A methionine on one helix of the target, a bacterial DUF4878 domain-containing protein, marks a largely hydrophobic site that extends across neighboring helices, a long loop and several strands. A 90-residue minibinder with three helices was modelled against this surface.

Target sequence: MTAQPGSAREAAERNAQAVMTGNLAQIMADITPEALTQLMQLGAAASGAGLSITSMPSITGYELTDLGPDGDAEVFQATFTSDAGTATLSAKWKQILGQWKITEVAVVSAQVGGSDTPPPPPPGQPGRGW

Starting binder: SGESRRRAGREFRELLRRLSRREREIVMMILYFIFSLVYEGGEQLERRMKEDPESVPEEWRRMYRENKPIWREFKRFYLALRREVRRRAQ

Modelled complex:
Amino acid sequence: MTAQPGSAREAAERNAQAVMTGNLAQIMADITPEALTQLMQLGAAASGAGLSITSMPSITGYELTDLGPDGDAEVFQATFTSDAGTATLSAKWKQILGQWKITEVAVVSAQVGGSDTPPPPPPGQPGRGW
Amino acid sequence: SGESRRRAGREFRELLRRLSRREREIVMMILYFIFSLVYEGGEQLERRMKEDPESVPEEWRRMYRENKPIWREFKRFYLALRREVRRRAQ
């Protein structure tokens, strides 16, 4: 909403919204063959580590952080929020024939949604029933 | 480049070793979600190109034609992953 028209920030916001809403056309418009190849490399690395997937998450939000330029690219981090926690990915955006496109992707971090530590009981409530 | 891509995979494996089991599960779920969206988007474009190519903007038709080999590779990758996910869910 506040991003300048034609900016990398506007493109990154539009992409994150497309992921949130399943706007498949926009997702395909934003990605490059280079980024697709890197996505496959990330998946291969995860499979080689023996990781498995048991459920599909419900993504409920995102936050974008502008990390600024890196050469001819603009770097953004997107932190996606799910019921289980968050994952932060980074993307490098470059202008290709006048259009911003994702040329590199990486995984930065993840955080469990606080479920590793039970919340303390509210004051004055002995024997809470959670 | 091929060397840059291999380095990225190596860096991701190093990250995975540092993450807790739950954190790795979150990463994998979000990655798989993203893979599924890319797969569905490519399939939708492919269907549109087959059924009504004039309804697809020219930029997108060109992109589809130029990227077909990479798209086929990604499709094979994703379908293999989905098969494994479904097997483990049983």

All structures and outcomes here were computed rather than measured, and real binding may differ. Each mutant was made from the best design so far, called the parent, and compared with it.

## Mutant 1: I26V

Ile26, in binder helix 2, lay against the target's Ala84, Gly85, Thr86 and Val112. Shortening it to valine was predicted to be an improvement. Val26 kept the stretch from Ala84 to Thr86 but released Val112, which binder Glu23 now touched. The smaller branched side chain may have fitted this shallow surface more comfortably. The change was carried forward.

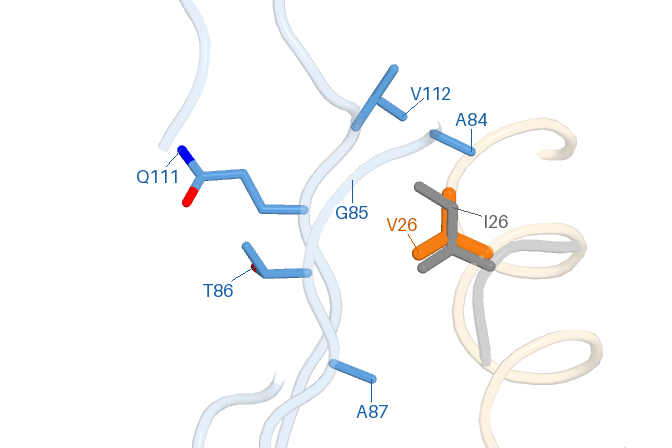
I26V beside target Ala84, Gly85, Thr86 and Val112, with the old side chain gray, the new one orange and target residues blue. Each close-up shows one of several predicted models, with close polar atoms joined by dashes; the text goes by what most predictions agree on, which may be fewer bonds.

## Mutant 2: L15Q

L15Q replaced a helix 1 leucine that touched target Val107, and it tended to improve modelled binding. Gln15 met both Ala106 and Val107 and formed a hydrogen bond to the Val107 backbone. An amide can satisfy a strand's exposed backbone as leucine cannot, which probably explained the gain. This mutant became the parent.

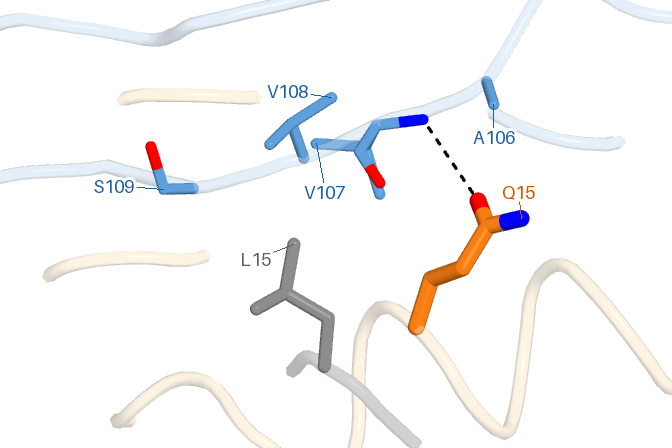
L15Q beside target residues Ala106 through Ser109.

## Mutant 3: R5A

Arg5, early in binder helix 1, rested on target Thr37 and Gln41. According to the prediction, cutting it back to alanine probably impaired binding. The backbone hydrogen bond to Gln41 survived, but the packing disappeared, suggesting that arginine's long side chain provided useful cover for the target helix. Arg5 was retained.

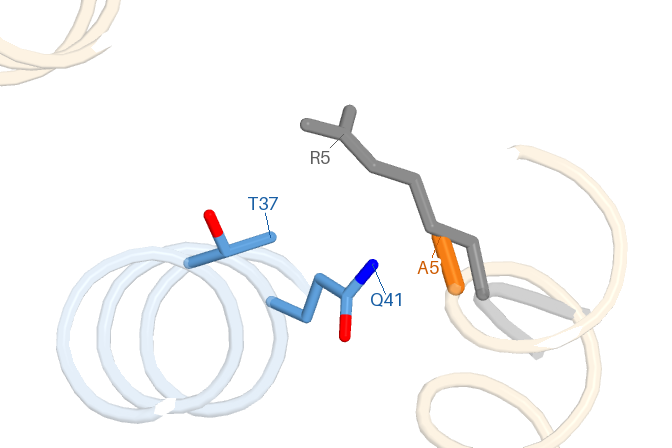
R5A with target Thr37 and Gln41.

## Mutant 4: L16M

Leu16 of binder helix 1 sat among target Leu42, Ala45, Ala46 and Val107. The L16M mutant was predicted to engage the target far less strongly than the parent did. Methionine reached the same residues, so its own contacts did not explain the drop, although binder Arg5 and Leu19 lost packing elsewhere. Leucine stayed.

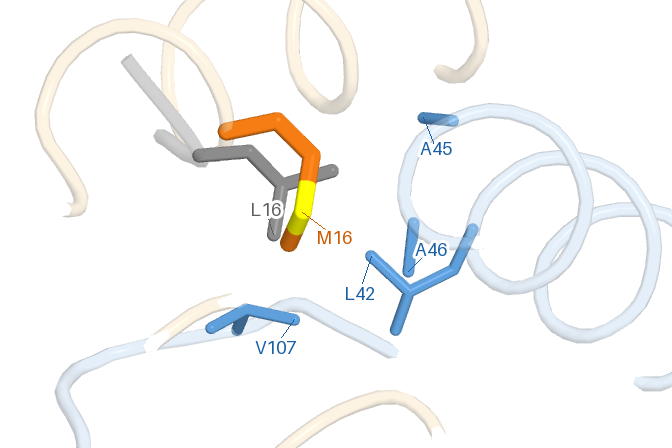
L16M among target Leu42, Ala45, Ala46 and Val107.

## Mutant 5: F33P

Phe33, midway along binder helix 2, contacted target Val19, Met56 and Ile59. For the F33P mutant, predicted affinity improved. Pro33 touched only Ile59, and the binder shifted, bringing its Phe12, Arg24 and Glu25 against target Val105, Leu51 and Thr54, respectively. Proline usually disrupts a helix, but here its compact ring or a local bend may have allowed better seating. The change was kept.

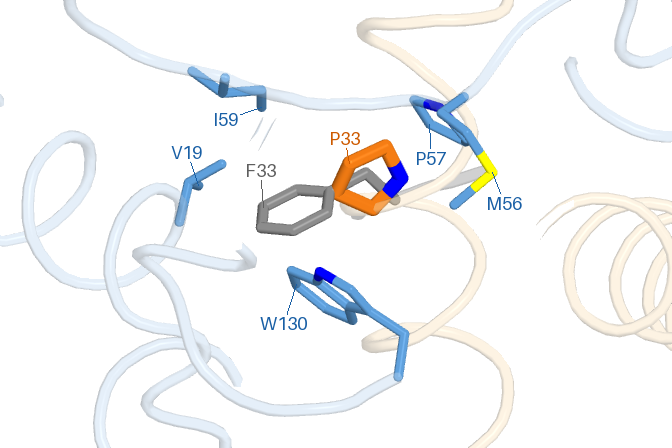
F33P with target Val19, Met56, Pro57 and Ile59.

## Mutant 6: L37K

Leu37 of binder helix 2 nestled against target Gly22, Leu24 and Ile27. Lysine here was predicted to be a large setback. The binder moved, and Lys37 lay by target Met20, Thr21 and Gly22 instead. The patch formed by Leu24 and Ile27 presumably could not accommodate a charge. The parent was unchanged.

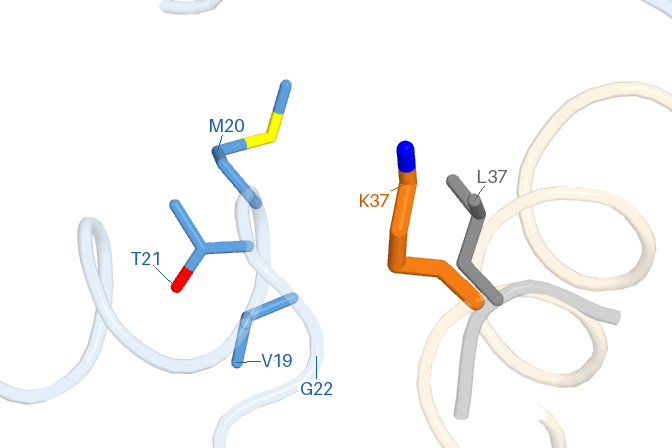
L37K near target Val19 through Gly22, with the old binder laid onto the new pose.

## Mutant 7: R24W

R24W replaced a helix 2 arginine that leaned on target Leu51, and it tended to worsen computed binding. Trp24 kept Leu51 and added target Val107, while binder Arg5 and Met29 lost packing elsewhere. Fitting the rigid ring may have cost more than the added contact returned. The change was dropped.

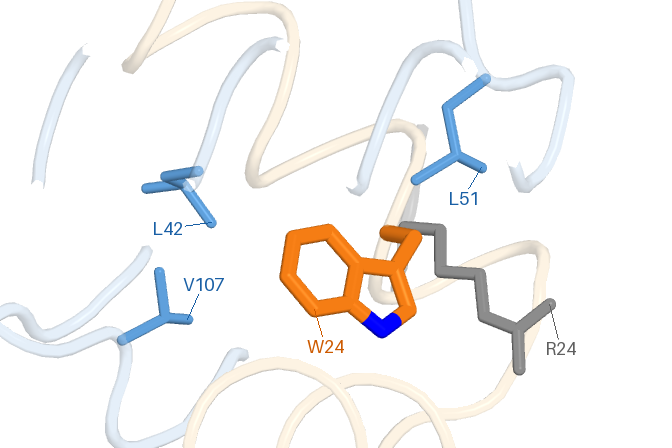
R24W with target Leu42, Leu51 and Val107.

## Mutant 8: P33L

The parent's Pro33 touched only target Ile59. Exchanging it for leucine probably impaired binding, and by a large predicted margin. Leu33 reached target Met56 and Pro57 as well, but the binder shifted and its Gln15, Leu19 and Arg24 lost contacts. Since phenylalanine had also ranked below proline, larger side chains here seemed to impose a poorer seating. Proline remained.

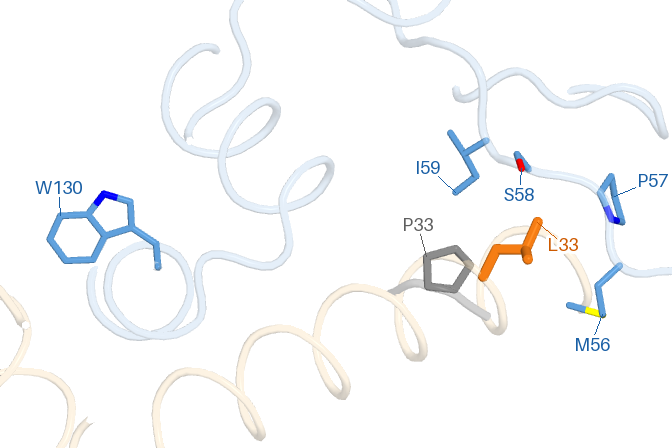
P33L beside target residues Met56 through Ile59.

## Mutant 9: S36V

Ser36 of binder helix 2 had no lasting contact with the target. The S36V mutant was expected to bind about as strongly as the parent. Valine found no steady partner either, so its added hydrophobic surface apparently went unused, and serine was kept.

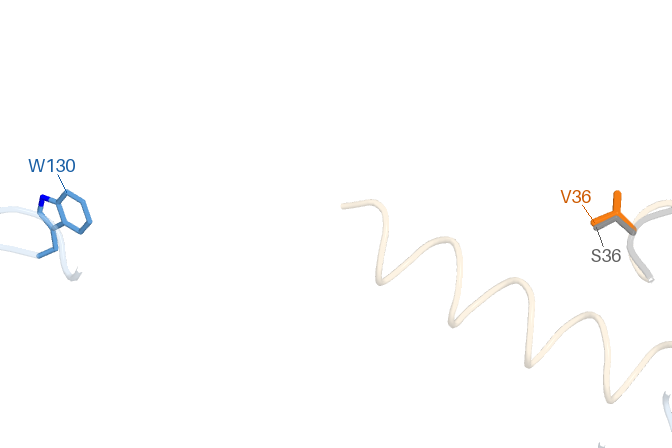
S36V with target Trp130.

## Mutant 10: F74W

Phe74, in binder helix 3, covered target Met40 and Gly43. For the F74W mutant, computed affinity held steady. Tryptophan covered the same residues, suggesting that either flat ring suited the surface left open by glycine. The change was not adopted.

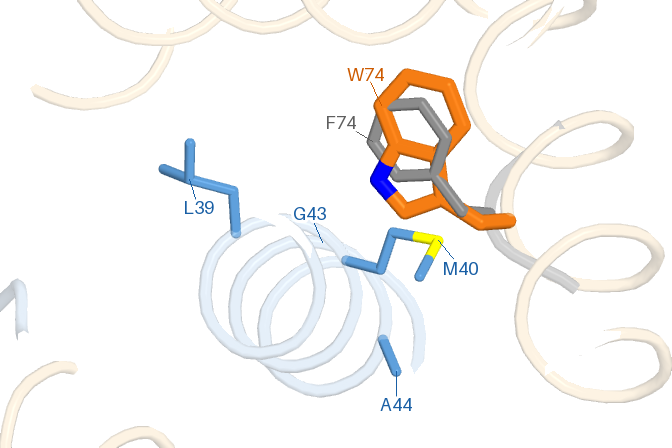
F74W against target Leu39, Met40, Gly43 and Ala44.

## Mutant 11: M28W

Met28 of binder helix 2 touched target Leu51. Tryptophan in its place was a predicted setback. Trp28 met target Ala46 instead, and Leu51 lost binder Arg24 while picking up binder Phe77 and Leu81. The bulky ring probably forced a less favorable arrangement around the target loop. Methionine was retained.

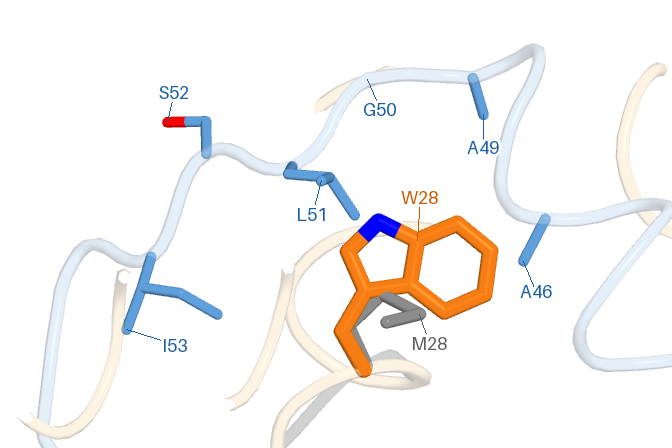
M28W near target Ala46, Leu51 and Ile53.

## Mutant 12: R88M

R88M removed a helix 3 arginine that touched target Thr54 and hydrogen bonded to the backbone of Ile53 and Thr54. It tended to leave modelled binding alone. Met88 lay along the target loop from Ile53 to Met56, and this broader packing may have offset the lost hydrogen bonds. Arginine stayed.

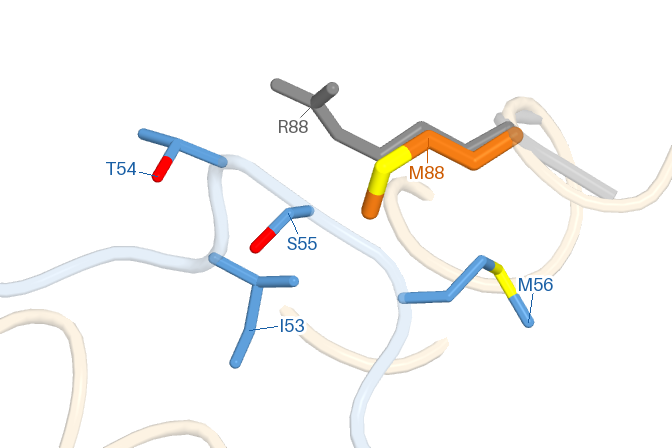
R88M along target residues Ile53 through Met56.

## Mutant 13: M29I

Met29 of binder helix 2 spanned target Pro57, Ser82 and Ala84. Isoleucine made no appreciable difference to predicted binding. It kept only Pro57, which suggested that reaching the other residues contributed little. The parent was retained.

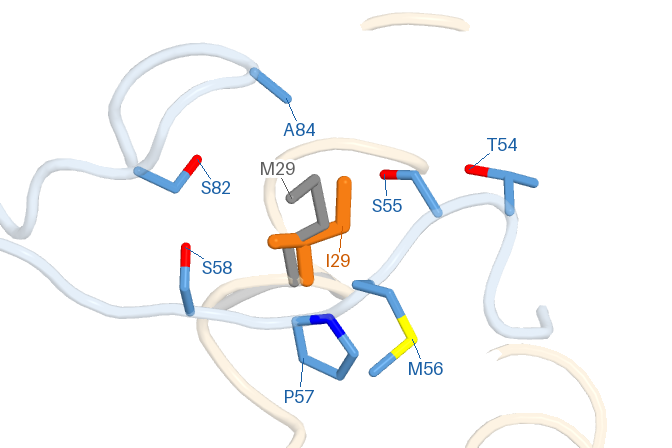
M29I with target Pro57, Ser82 and Ala84.

## Mutant 14: G42F

Gly42, in binder helix 2, made no persistent target contact. The G42F mutant was predicted to engage the target about as strongly as the parent did. The new ring reached target Met40, perhaps adding little because binder helix 3 already covered that residue. Glycine remained.

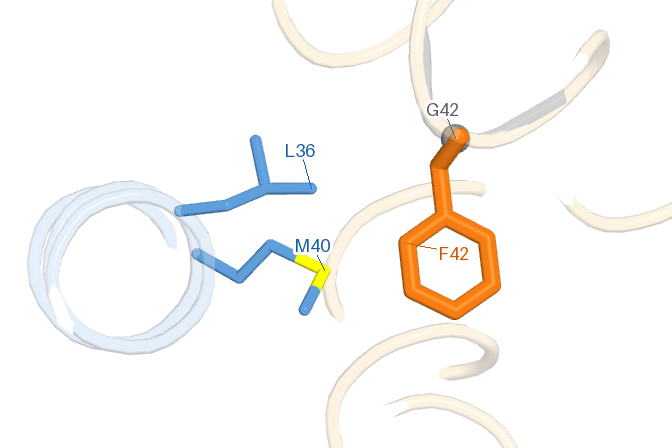
G42F beside target Leu36 and Met40.

## Mutant 15: V38L

Val38 of binder helix 2 fitted against target Leu36 and Leu39. For the V38L mutant, predicted affinity declined sharply. Leucine kept both partners, but contacts with the target loop rearranged, and binder Arg5 lost its packing against target Gln41. An extra carbon in a snug site may have strained the wider interface. Valine was kept.

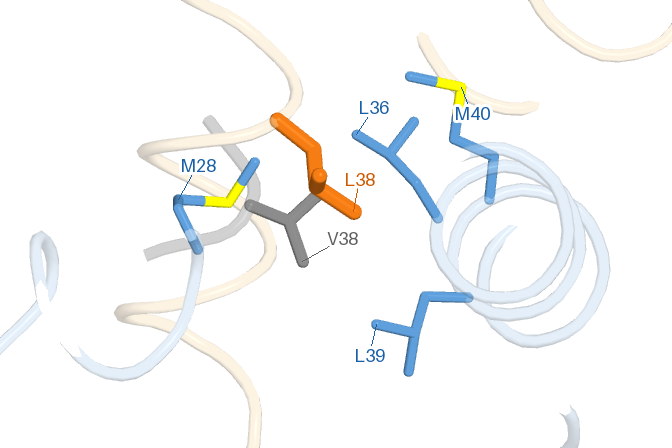
V38L among target Met28, Leu36, Leu39 and Met40.

## Mutant 16: Q44M

Gln44 of binder helix 2 rested on target Leu24. In the prediction, methionine here was likely a wash. It traded Leu24 for target Met28, apparently an even exchange, and was not carried forward.

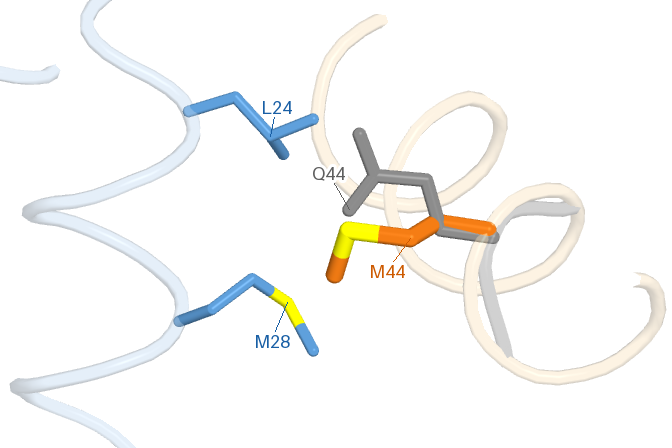
Q44M with target Leu24 and Met28.

## What the predictions favored

The best design was I26V+L15Q+F33P, which ranked far above the start and had a confidently predicted interface.

Final binder: SGESRRRAGREFREQLRRLSRREREVVMMILYPIFSLVYEGGEQLERRMKEDPESVPEEWRRMYRENKPIWREFKRFYLALRREVRRRAQ

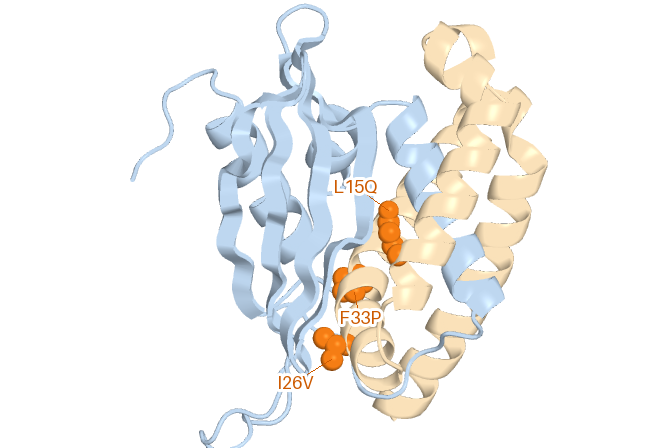
The final complex, with the target pale blue, the binder pale orange and the side chains changed by I26V+L15Q+F33P as orange spheres.

The predictions favored a closely fitted hydrophobic face on binder helix 2: valine at 26 against target Ala84 to Thr86, proline at 33 against target Ile59, leucine at 37 against target Leu24 and Ile27, and valine at 38 against target Leu36 and Leu39. On helix 1, they favored a long side chain at 5, leucine at 16, and a glutamine at 15 able to hydrogen bond to the target's Val107 backbone. Helix 3 was more tolerant where tested, accepting either aromatic ring at 74 over target Met40, and arginine or methionine at 88.

The changes to avoid were lysine at binder position 37, larger side chains at 33 or 38, methionine at 16, alanine at 5, and tryptophan at 24 or 28 near target Leu51. Extra hydrophobic surface at binder positions 36, 42 or 44 brought no predicted benefit.